An antibody facing this site on the peptide maturation system acyl carrier-related protein from Dorea had a mixed surface to match. Helices set lysines and arginines among hydrophobic side chains, while the adjoining loops exposed backbone groups. Covering the greasy parts meant displacing water from their polar neighbors, which then needed new partners.

Target sequence: MEIEKKLEDIFRYVGIDFGVNEKLRGENLLGIKIGLKARDLLIIYLKIEKMFKIKIPEKAIVNGEFNTYWSILNIIKNEKGIK

Starting antibody Fv: VH: QVQLQQSDAELVKPGASVKISCKASGYTVTSYLMHWVKQKPEQGLEWIGYITPKDGVAKYNEKFKGKATLTADKSSSTAYMQLNSLTSEDSAVYFCKMQKEDYWGQGTTLTVSS VL: DIVMTQSQKFMSTSLGNRVSVTCKASQNTDGLIAWFQQKPGQSPKTLIYSEFFRNSGVPDRFTGSGSGTDFTLTINNVQSEDLAEYFCQQFFSLPYTFGGGTKLEIK

Predicted starting complex, target first:
């Protein structure tokens, strides 16, 4: 899907190909299996808002929902009204 | 800290093949992309492709399909690039690069001479 | 393919001056670009990623800016150790193309 492809492009920029590594999509982005850093999440956050033309809800960040490929995809879909 | 150690310089004849290695040390995550980059004197940089060492899947610049083959051995934390049917146009310095910043190999000089 | 153009191949300056290295993409990159420094005889080193984020250990005098297709690396208060070639690269679409490079000379 178009949303997933764009999200995969953003992750490739920070060094992870979730199109190839589909088994990692549920892993914590800051966990040892993926090993992204806080700066990477900031890049991903900013690129998501720019490329998808959405605002990520502050509650999603505060509640720790910005932590896996799947949870981020859900945030994007919810903000675009897709389900 | 990650260090990428590439194999030594190569001097080869046209038509031969070469396999350049890039060994990662101090790093246990294999999910990051390993890129390969070509640099000819006075010509800048060209992106060859990347490989995901964990799954062994590669993506290529179309210009280098058939010329380069990317592989990886995750048990030894080593990525490889094989270059086939060498010509003088393949003479260059080749770098491996892990997607994380400041993780570049030292470069491998390939000289193809008749 | 996205063409990354660095129109200035050479730039010459004096210590303490400000210089700007430019890079133009042939189409939108959504800011998925990076800037690299390569000193003579060395491997490239990442300076700036995502348009304007400095990589760890990069001095404050290096700043990135730009939008859409036009990107600038600015070096304030140029120092002798800034003698290098500077490249941009886009990570928006395959193949991940580089700019042609800009060599900075210090008088």

Residues are numbered sequentially along each chain; antibody residues are marked heavy or light, and all others belong to the target. Every structure and binding effect here is a model prediction, not an experimental measurement.

## Mutant 1: heavy 31 and light 91

Heavy S31→L replaced a serine that grazed target loop residues, including I16 and I34, and light F91→Y added a hydroxyl to a ring resting on Y13. Predicted affinity fell sharply, leaving the starting design as the running best. No reliable pose emerged, so contacts could not explain the loss.

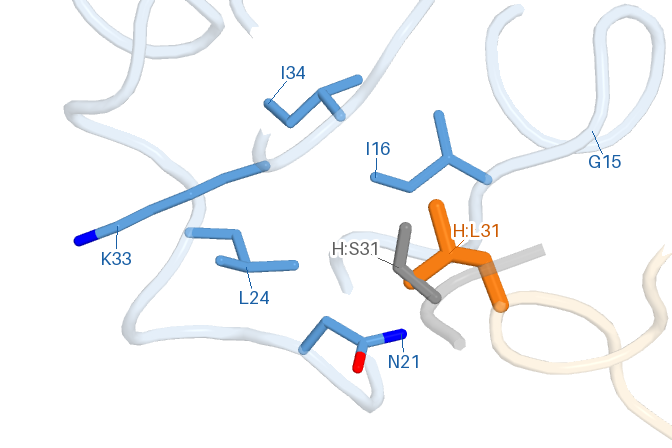
Heavy S31→L is shown near target I16, K33 and I34, with the old side chain gray, the new one orange and target residues blue. These views use one predicted model apiece and draw its polar contacts as dashes; a bond that most other predictions lack is treated as absent in the text.

## Mutant 2: light 51 and 91

Light E51→Y removed a carboxylate that formed salt bridges with K47 and K50, and light F91→Y again altered the ring against Y13. Predicted binding was greatly reduced, again without a dependable pose. Lost charge pairing was a plausible cause, although the mutation shared with mutant 1 was also suspect.

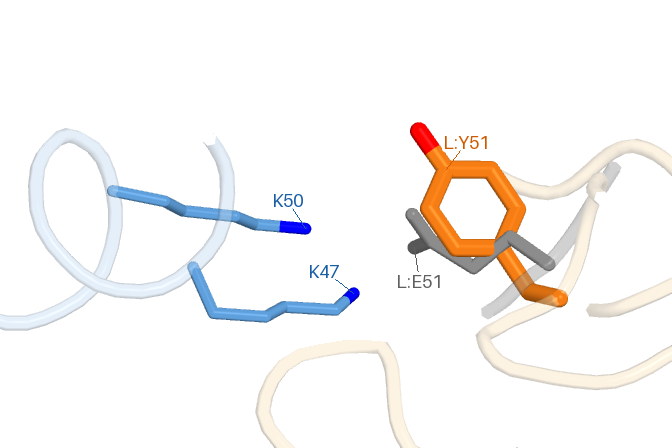
Light E51→Y is shown beside target K47 and K50, with the mutant laid onto the earlier pose.

## Mutant 3: heavy 32 and 100

Heavy Y32→F changed a tyrosine that lay against G15, I16 and L36 and hydrogen-bonded to the I34 and G35 backbone. Heavy K100→N removed a positive charge near K37. Predicted affinity rose substantially, and this mutant became the running best.

The phenylalanine kept the loop packing, heavy S31 now bonded to the I34 backbone, and the asparagine only brushed V14. Relief of charge repulsion probably helped, and the hydroxyl seemed dispensable, but neither mutation was tested alone.

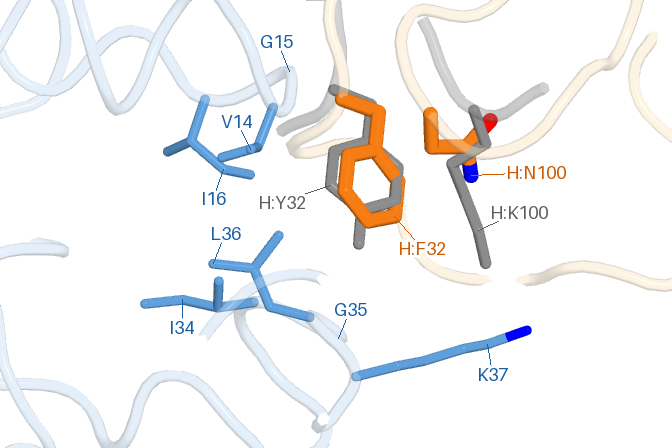
Heavy Y32→F and K100→N are shown with target V14, G15, I16, L36 and K37.

## Mutant 4: light 32 and 53

Light L32→P replaced a leucine touching Y13 and K47, while light F53→Y modified a ring seated on L42, I43 and L46. The pair was predicted to diminish binding.

Proline kept the leucine's partners, but neighboring light G31 and I33 lost their backbone hydrogen bonds to the target, and the tyrosine merely skimmed L46. Proline may have distorted the loop, and a hydroxyl may have suited the hydrophobic patch poorly.

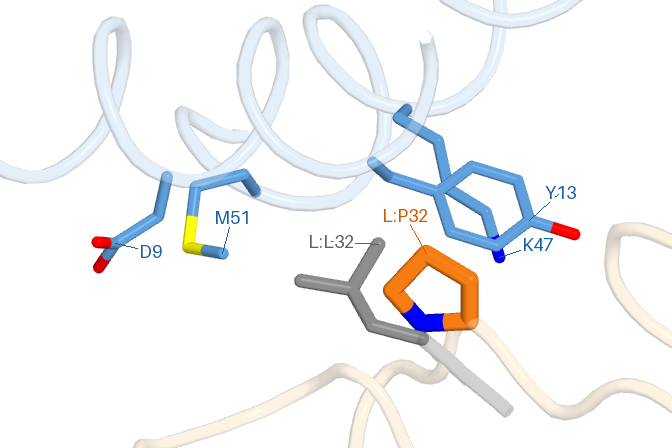
Light L32→P is shown among target D9, Y13, K47 and M51.

## Mutant 5: heavy 55 and light 32

Heavy D55→S shortened a residue that touched V20 and hydrogen-bonded to N21; light L32→Y enlarged the one against Y13 and K47. Predicted binding was reduced.

The serine retained only faint contact. The tyrosine reached I10, but light E51 lost its salt bridge to K47, suggesting that the ring disturbed the lysine's placement.

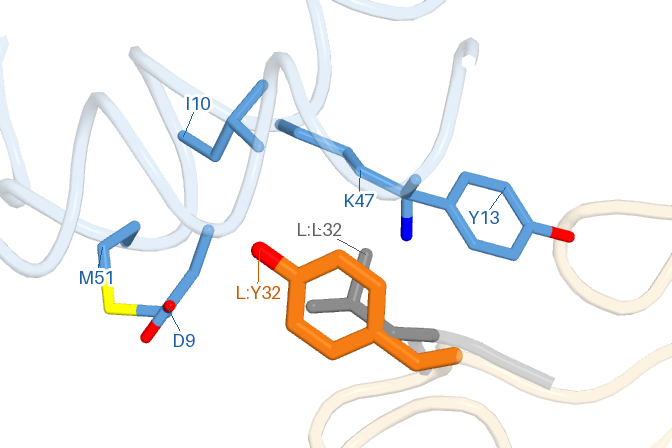
Light L32→Y is shown with target I10, Y13 and K47.

## Mutant 6: light 51 and 53

Light E51→K reversed the charge paired with K47 and K50, and light F53→T removed the ring covering L42, I43 and L46. These mutations were predicted to destabilize the complex severely. No trustworthy pose was available to inspect, but repulsion between lysines and lost hydrophobic burial were both reasonable explanations.

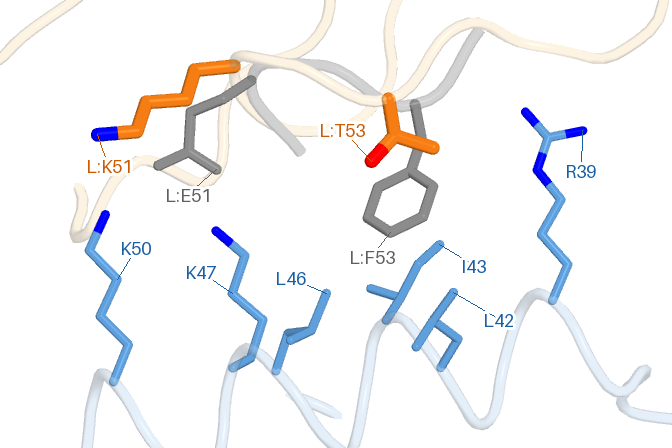
Light E51→K and F53→T are laid onto the earlier pose, near target L42, I43, L46, K47 and K50.

## Mutant 7: light 54 and 56

Light R54→I replaced a residue with a backbone hydrogen bond to R39, and light S56→N changed one that scarcely reached that arginine. Predicted binding was essentially unchanged, and mutant 3 remained the running best.

Both new residues only grazed R39, and light Y49 lost contact with I43. This edge of the interface apparently contributed little.

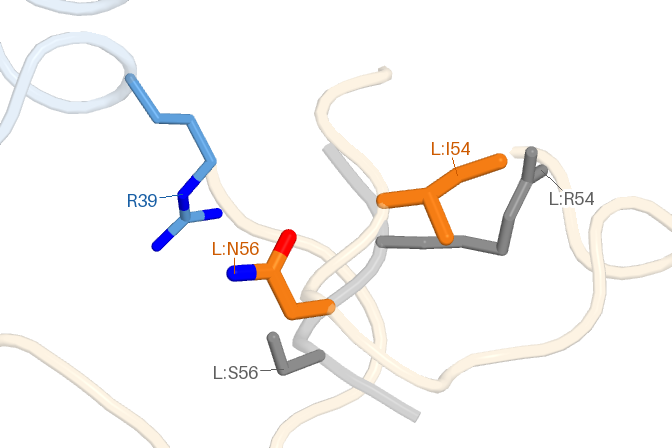
Light R54→I and S56→N are shown beside target R39.

## Mutant 8: light 32 and 49

Light L32→F put a ring where leucine met Y13 and K47, and light Y49→N removed a framework ring touching I43. Predicted affinity fell.

The phenylalanine added D9, I10 and M51 as partners, and the asparagine hydrogen-bonded to Y13. However, the salt bridge from light E51 to K47 disappeared again, and its loss may have outweighed the wider packing.

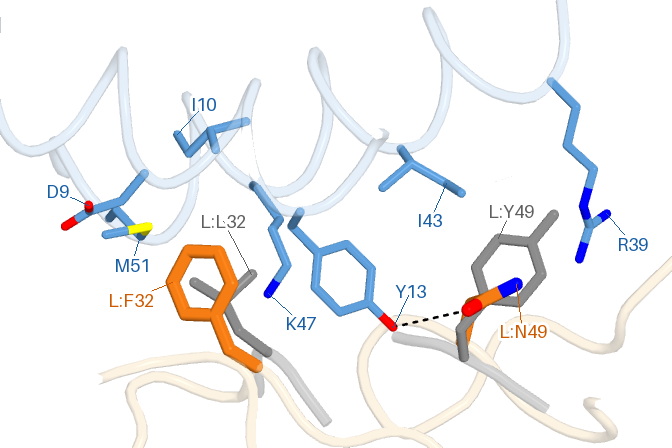
Light L32→F and Y49→N are shown with target I10, Y13, I43, K47 and M51.

## Mutant 9: heavy 32 and light 50

Heavy F32→V shrank the side chain covering G15, I16, G35 and L36. Light S50→F replaced a serine that touched Y13 and hydrogen-bonded to K47. Together they were predicted to diminish binding.

Valine hardly reached the target loops. The new phenylalanine kept the backbone bond to Y13 and contacted I10, V14 and I43, but could not hydrogen-bond to K47. Its added surface probably failed to repay these losses.

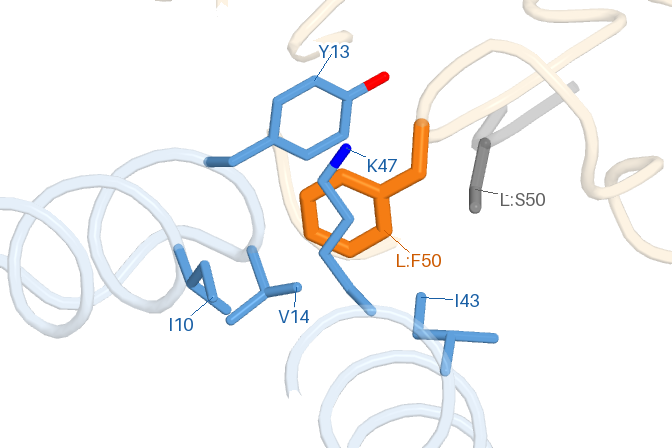
Light S50→F is shown among target I10, Y13, V14, I43 and K47.

## Mutant 10: heavy 103 and light 51

Heavy Y103→D changed a residue in glancing contact with K37, and light E51→Y removed the acidic partner of K47 and K50. Predicted affinity fell steeply.

The aspartate found no lasting contact, while the tyrosine lay against L46, K47 and K50. Light D30 gained a salt bridge to K50, but light I33 lost its backbone bond to Y13. As mutant 2 had hinted, a ring seemed a poor substitute for the glutamate's charge.

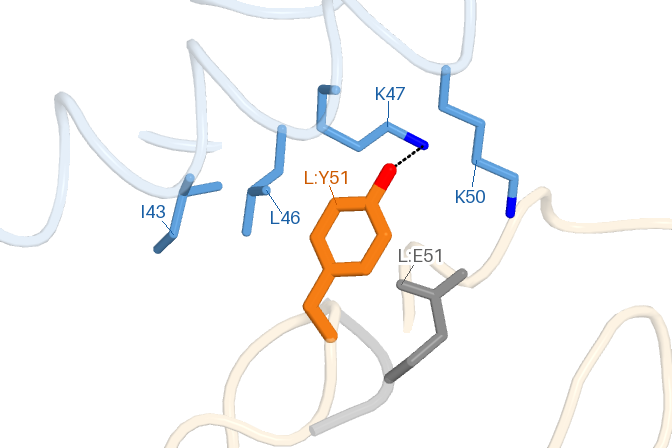
Light E51→Y is shown with target I43, L46, K47 and K50.

## Mutant 11: heavy 29 and light 32

Heavy V29→L enlarged a residue at the fringe of target I32, K33 and I34, while light L32→S trimmed the leucine against Y13 and K47. Predicted binding was strongly reduced.

The serine still touched Y13 and hydrogen-bonded to K47, but offered less nonpolar surface. Heavy L29 made no persistent contact, and heavy S31 and K54 lost their holds on I34 and L24, respectively. Poorer burial or a displaced heavy-chain loop could have been responsible.

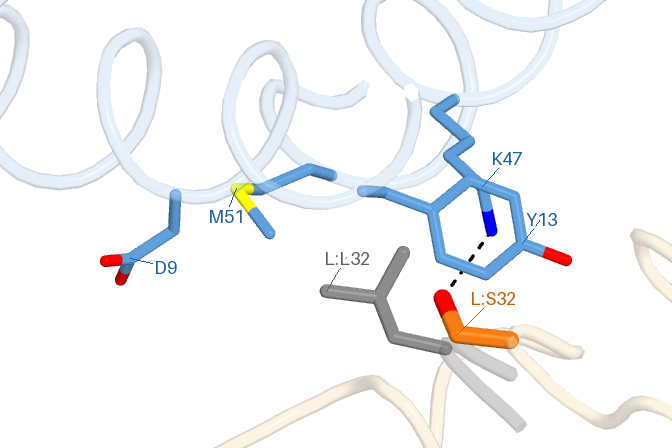
Light L32→S is shown near target D9, Y13, K47 and M51.

## Mutant 12: heavy 55 and light 30

Heavy D55→S again replaced the aspartate contacting V20 and N21. Light D30→Y changed a residue that touched M51 and bonded through its backbone to K47. The pair was predicted to boost binding and was carried forward in the new running best.

The tyrosine preserved the backbone bond and spread across K50 and M51, while the serine made little contact. Light F92 also reached M51, and light Y96 hydrogen-bonded to R12. Covering methionine and the lysine's hydrocarbon stem probably helped, although the serine's share was unresolved.

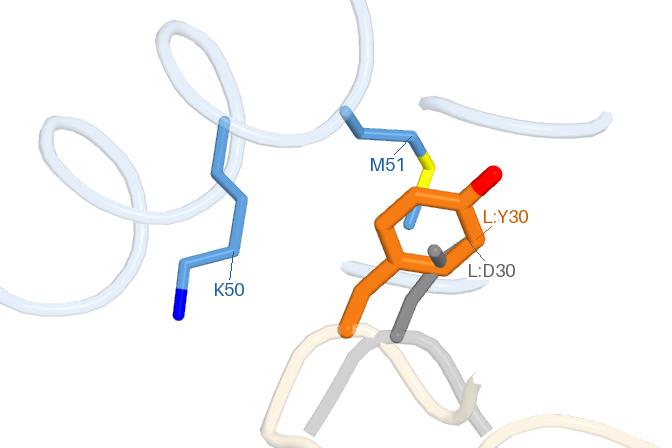
Light D30→Y is shown beside target K50 and M51.

## Mutant 13: heavy 32 and 50

Heavy F32→Y restored the hydroxyl on the ring over G15, I16, G35 and L36. Heavy Y50→A removed a side chain that leaned on R12 and hydrogen-bonded to D17. The mutations were predicted to destabilize the complex.

The pose shifted: alanine made no stable contact, the tyrosine only brushed V14 and G15, and heavy L33 lost its backbone bond to G15. Since heavy Y32 had packed well in the starting design, losing heavy Y50 was the likelier cause of the shift.

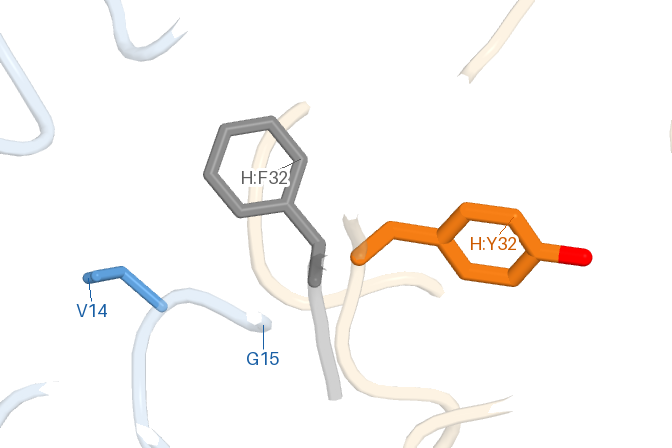
Heavy F32→Y is shown near target V14 and G15, with the old binder laid onto the new pose.

## Mutant 14: heavy 100 and light 30

Heavy N100→K reverted an asparagine that by now hydrogen-bonded to D40 and the V14 backbone. Light Y30→D reverted the tyrosine covering K50 and M51. Predicted affinity fell.

The lysine formed a salt bridge with D40 but lacked the V14 bond. The aspartate gave up the K50 packing, and light F92 left M51. Either reversion could have accounted for the decline.

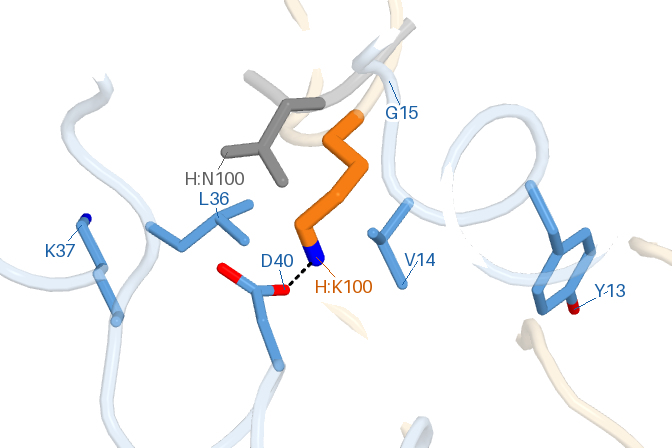
Heavy N100→K is shown with target V14, K37 and D40.

## Mutant 15: light 32 and 56

Light L32→F again replaced the leucine against Y13 and K47, and light S56→D charged a position with no regular target contact. Predicted binding was reduced.

The aspartate paired with R39 and the ring packed broadly, but light Y96 lost its bond to R12. Light E51 also parted from K47, as in mutants 5 and 8, strengthening the inference that a ring here interfered with that salt bridge.

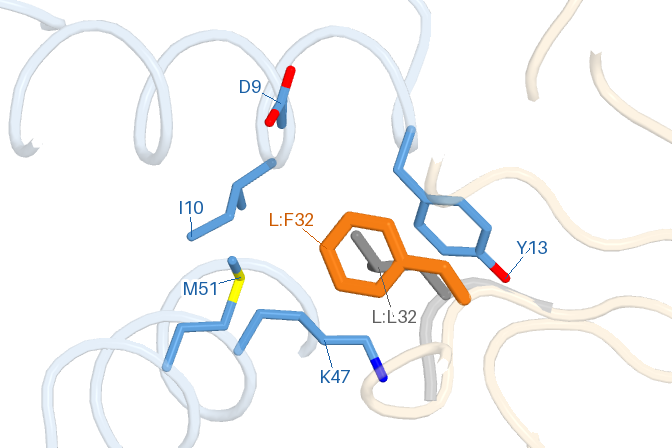
Light L32→F is shown among target D9, I10, Y13, K47 and M51.

## Mutant 16: light 32 and 50

Light L32→D put a charge where leucine met Y13 and K47. Light S50→F replaced the serine that touched Y13 and I43 and bonded to K47. The combination was predicted to diminish binding greatly.

The aspartate formed a salt bridge with K47 and the ring reached L46, but light Y30 lost its backbone bond to K47, and heavy N100 its bonds to V14 and D40. Crowding and the cost of stripping water from a carboxylate were plausible causes.

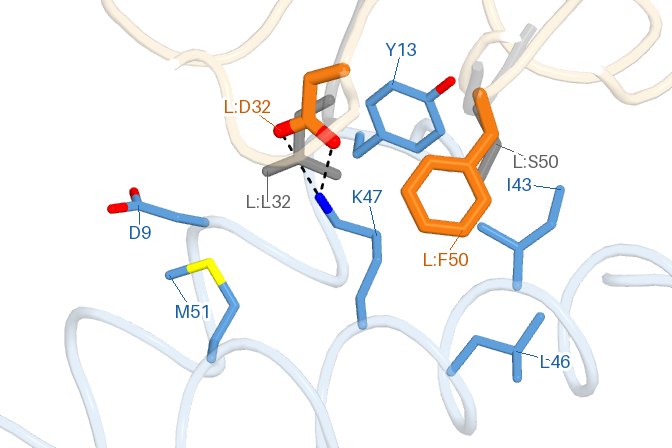
Light L32→D and S50→F are shown with target Y13, I43, L46 and K47.

## Mutant 17: heavy 32 and 55

Heavy F32→R exchanged the ring on G15, I16, G35 and L36 for a flexible cation, and heavy S55→L enlarged a residue just reaching V20 and N21. Predicted affinity fell.

Leucine settled against V20 and N21. Arginine bonded to the V14 and G35 backbone, but the ring's packing vanished, as did the bonds from heavy S31 to I34 and heavy N100 to V14. As in mutant 9, these loops seemed to prefer a flat aromatic face.

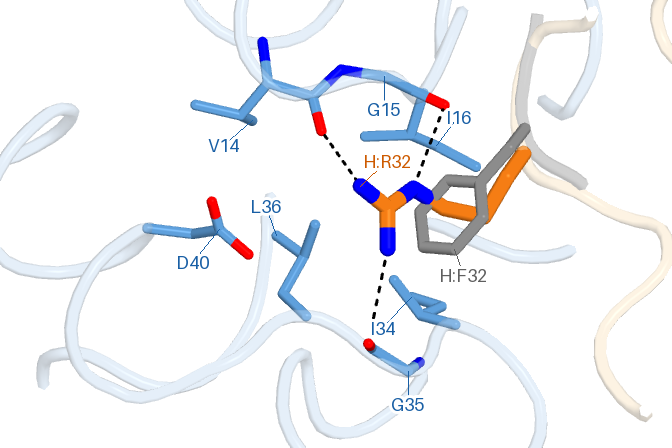
Heavy F32→R is shown near target V14, G15, I16, G35 and L36.

## Mutant 18: heavy 52 and light 32

Heavy T52→S removed a methyl group from a residue loosely touching D17, V20 and N21. Light L32→M replaced the leucine on Y13 and K47 with a longer, unbranched chain. Predicted binding was improved, giving a new running best.

Serine hydrogen-bonded to N21, and nearby heavy S55 bonded to the V20 backbone. Methionine added contacts with D9 and I10 while light E51 stayed paired with K47. Its flexibility may have allowed a fit that rings could not achieve, though either mutation could have supplied the gain.

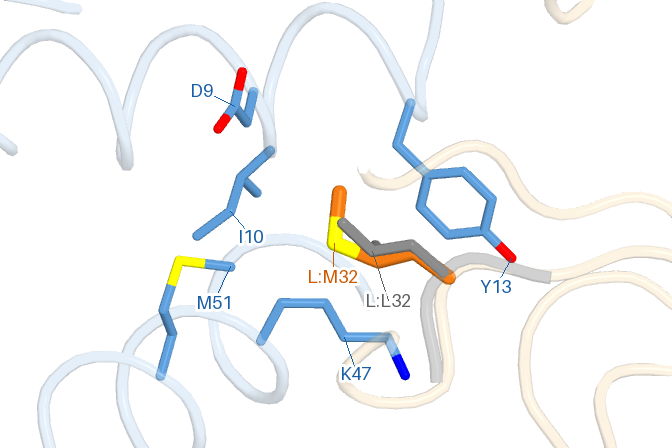
Light L32→M is shown among target D9, I10, Y13, K47 and M51.

## What the predictions favored

Mutant 18 was the overall best, with predicted binding far better than the start. It carried heavy Y32→F, T52→S, D55→S and K100→N, together with light D30→Y and L32→M.

Final antibody Fv: VH: QVQLQQSDAELVKPGASVKISCKASGYTVTSFLMHWVKQKPEQGLEWIGYISPKSGVAKYNEKFKGKATLTADKSSSTAYMQLNSLTSEDSAVYFCKMQNEDYWGQGTTLTVSS VL: DIVMTQSQKFMSTSLGNRVSVTCKASQNTYGMIAWFQQKPGQSPKTLIYSEFFRNSGVPDRFTGSGSGTDFTLTINNVQSEDLAEYFCQQFFSLPYTFGGGTKLEIK

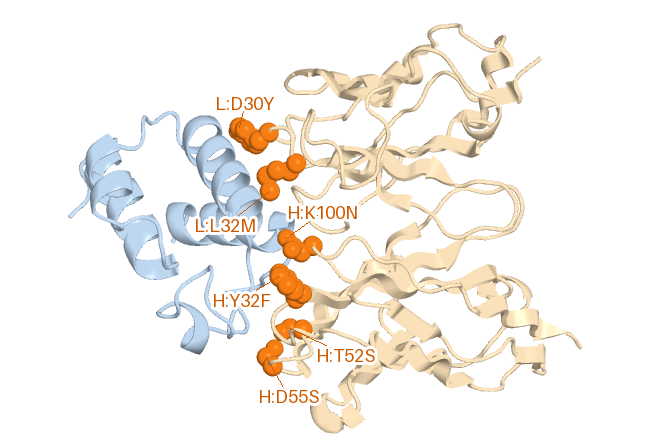
The final complex is shown with the target pale blue, the binder pale orange and side chains differing from the start as orange spheres.

Because mutations came in pairs, preferences at single positions remained inferences. Along the target helices, the predictions favored glutamate at light 51 for K47 and K50, phenylalanine at light 53 for L42, I43 and L46, and tyrosine at light 30 over K50 and M51. Around Y13, they favored a small hydrogen-bonding serine at light 50, phenylalanine at light 91 and a flexible hydrophobic chain, such as methionine, at light 32.

Along the target loops, they favored phenylalanine at heavy 32, the backbone bond from heavy L33 to G15, and tyrosine at heavy 50 spanning R12 and D17. Small polar residues suited heavy 52 and 55, and neutral asparagine suited heavy 100.

The predictions argued against losing the charge at light 51, placing rings or small polar residues at light 32, adding bulk at light 50 and removing the ring at heavy 32. New contacts seldom paid when they displaced the salt bridges and hydrogen bonds around K47 and Y13.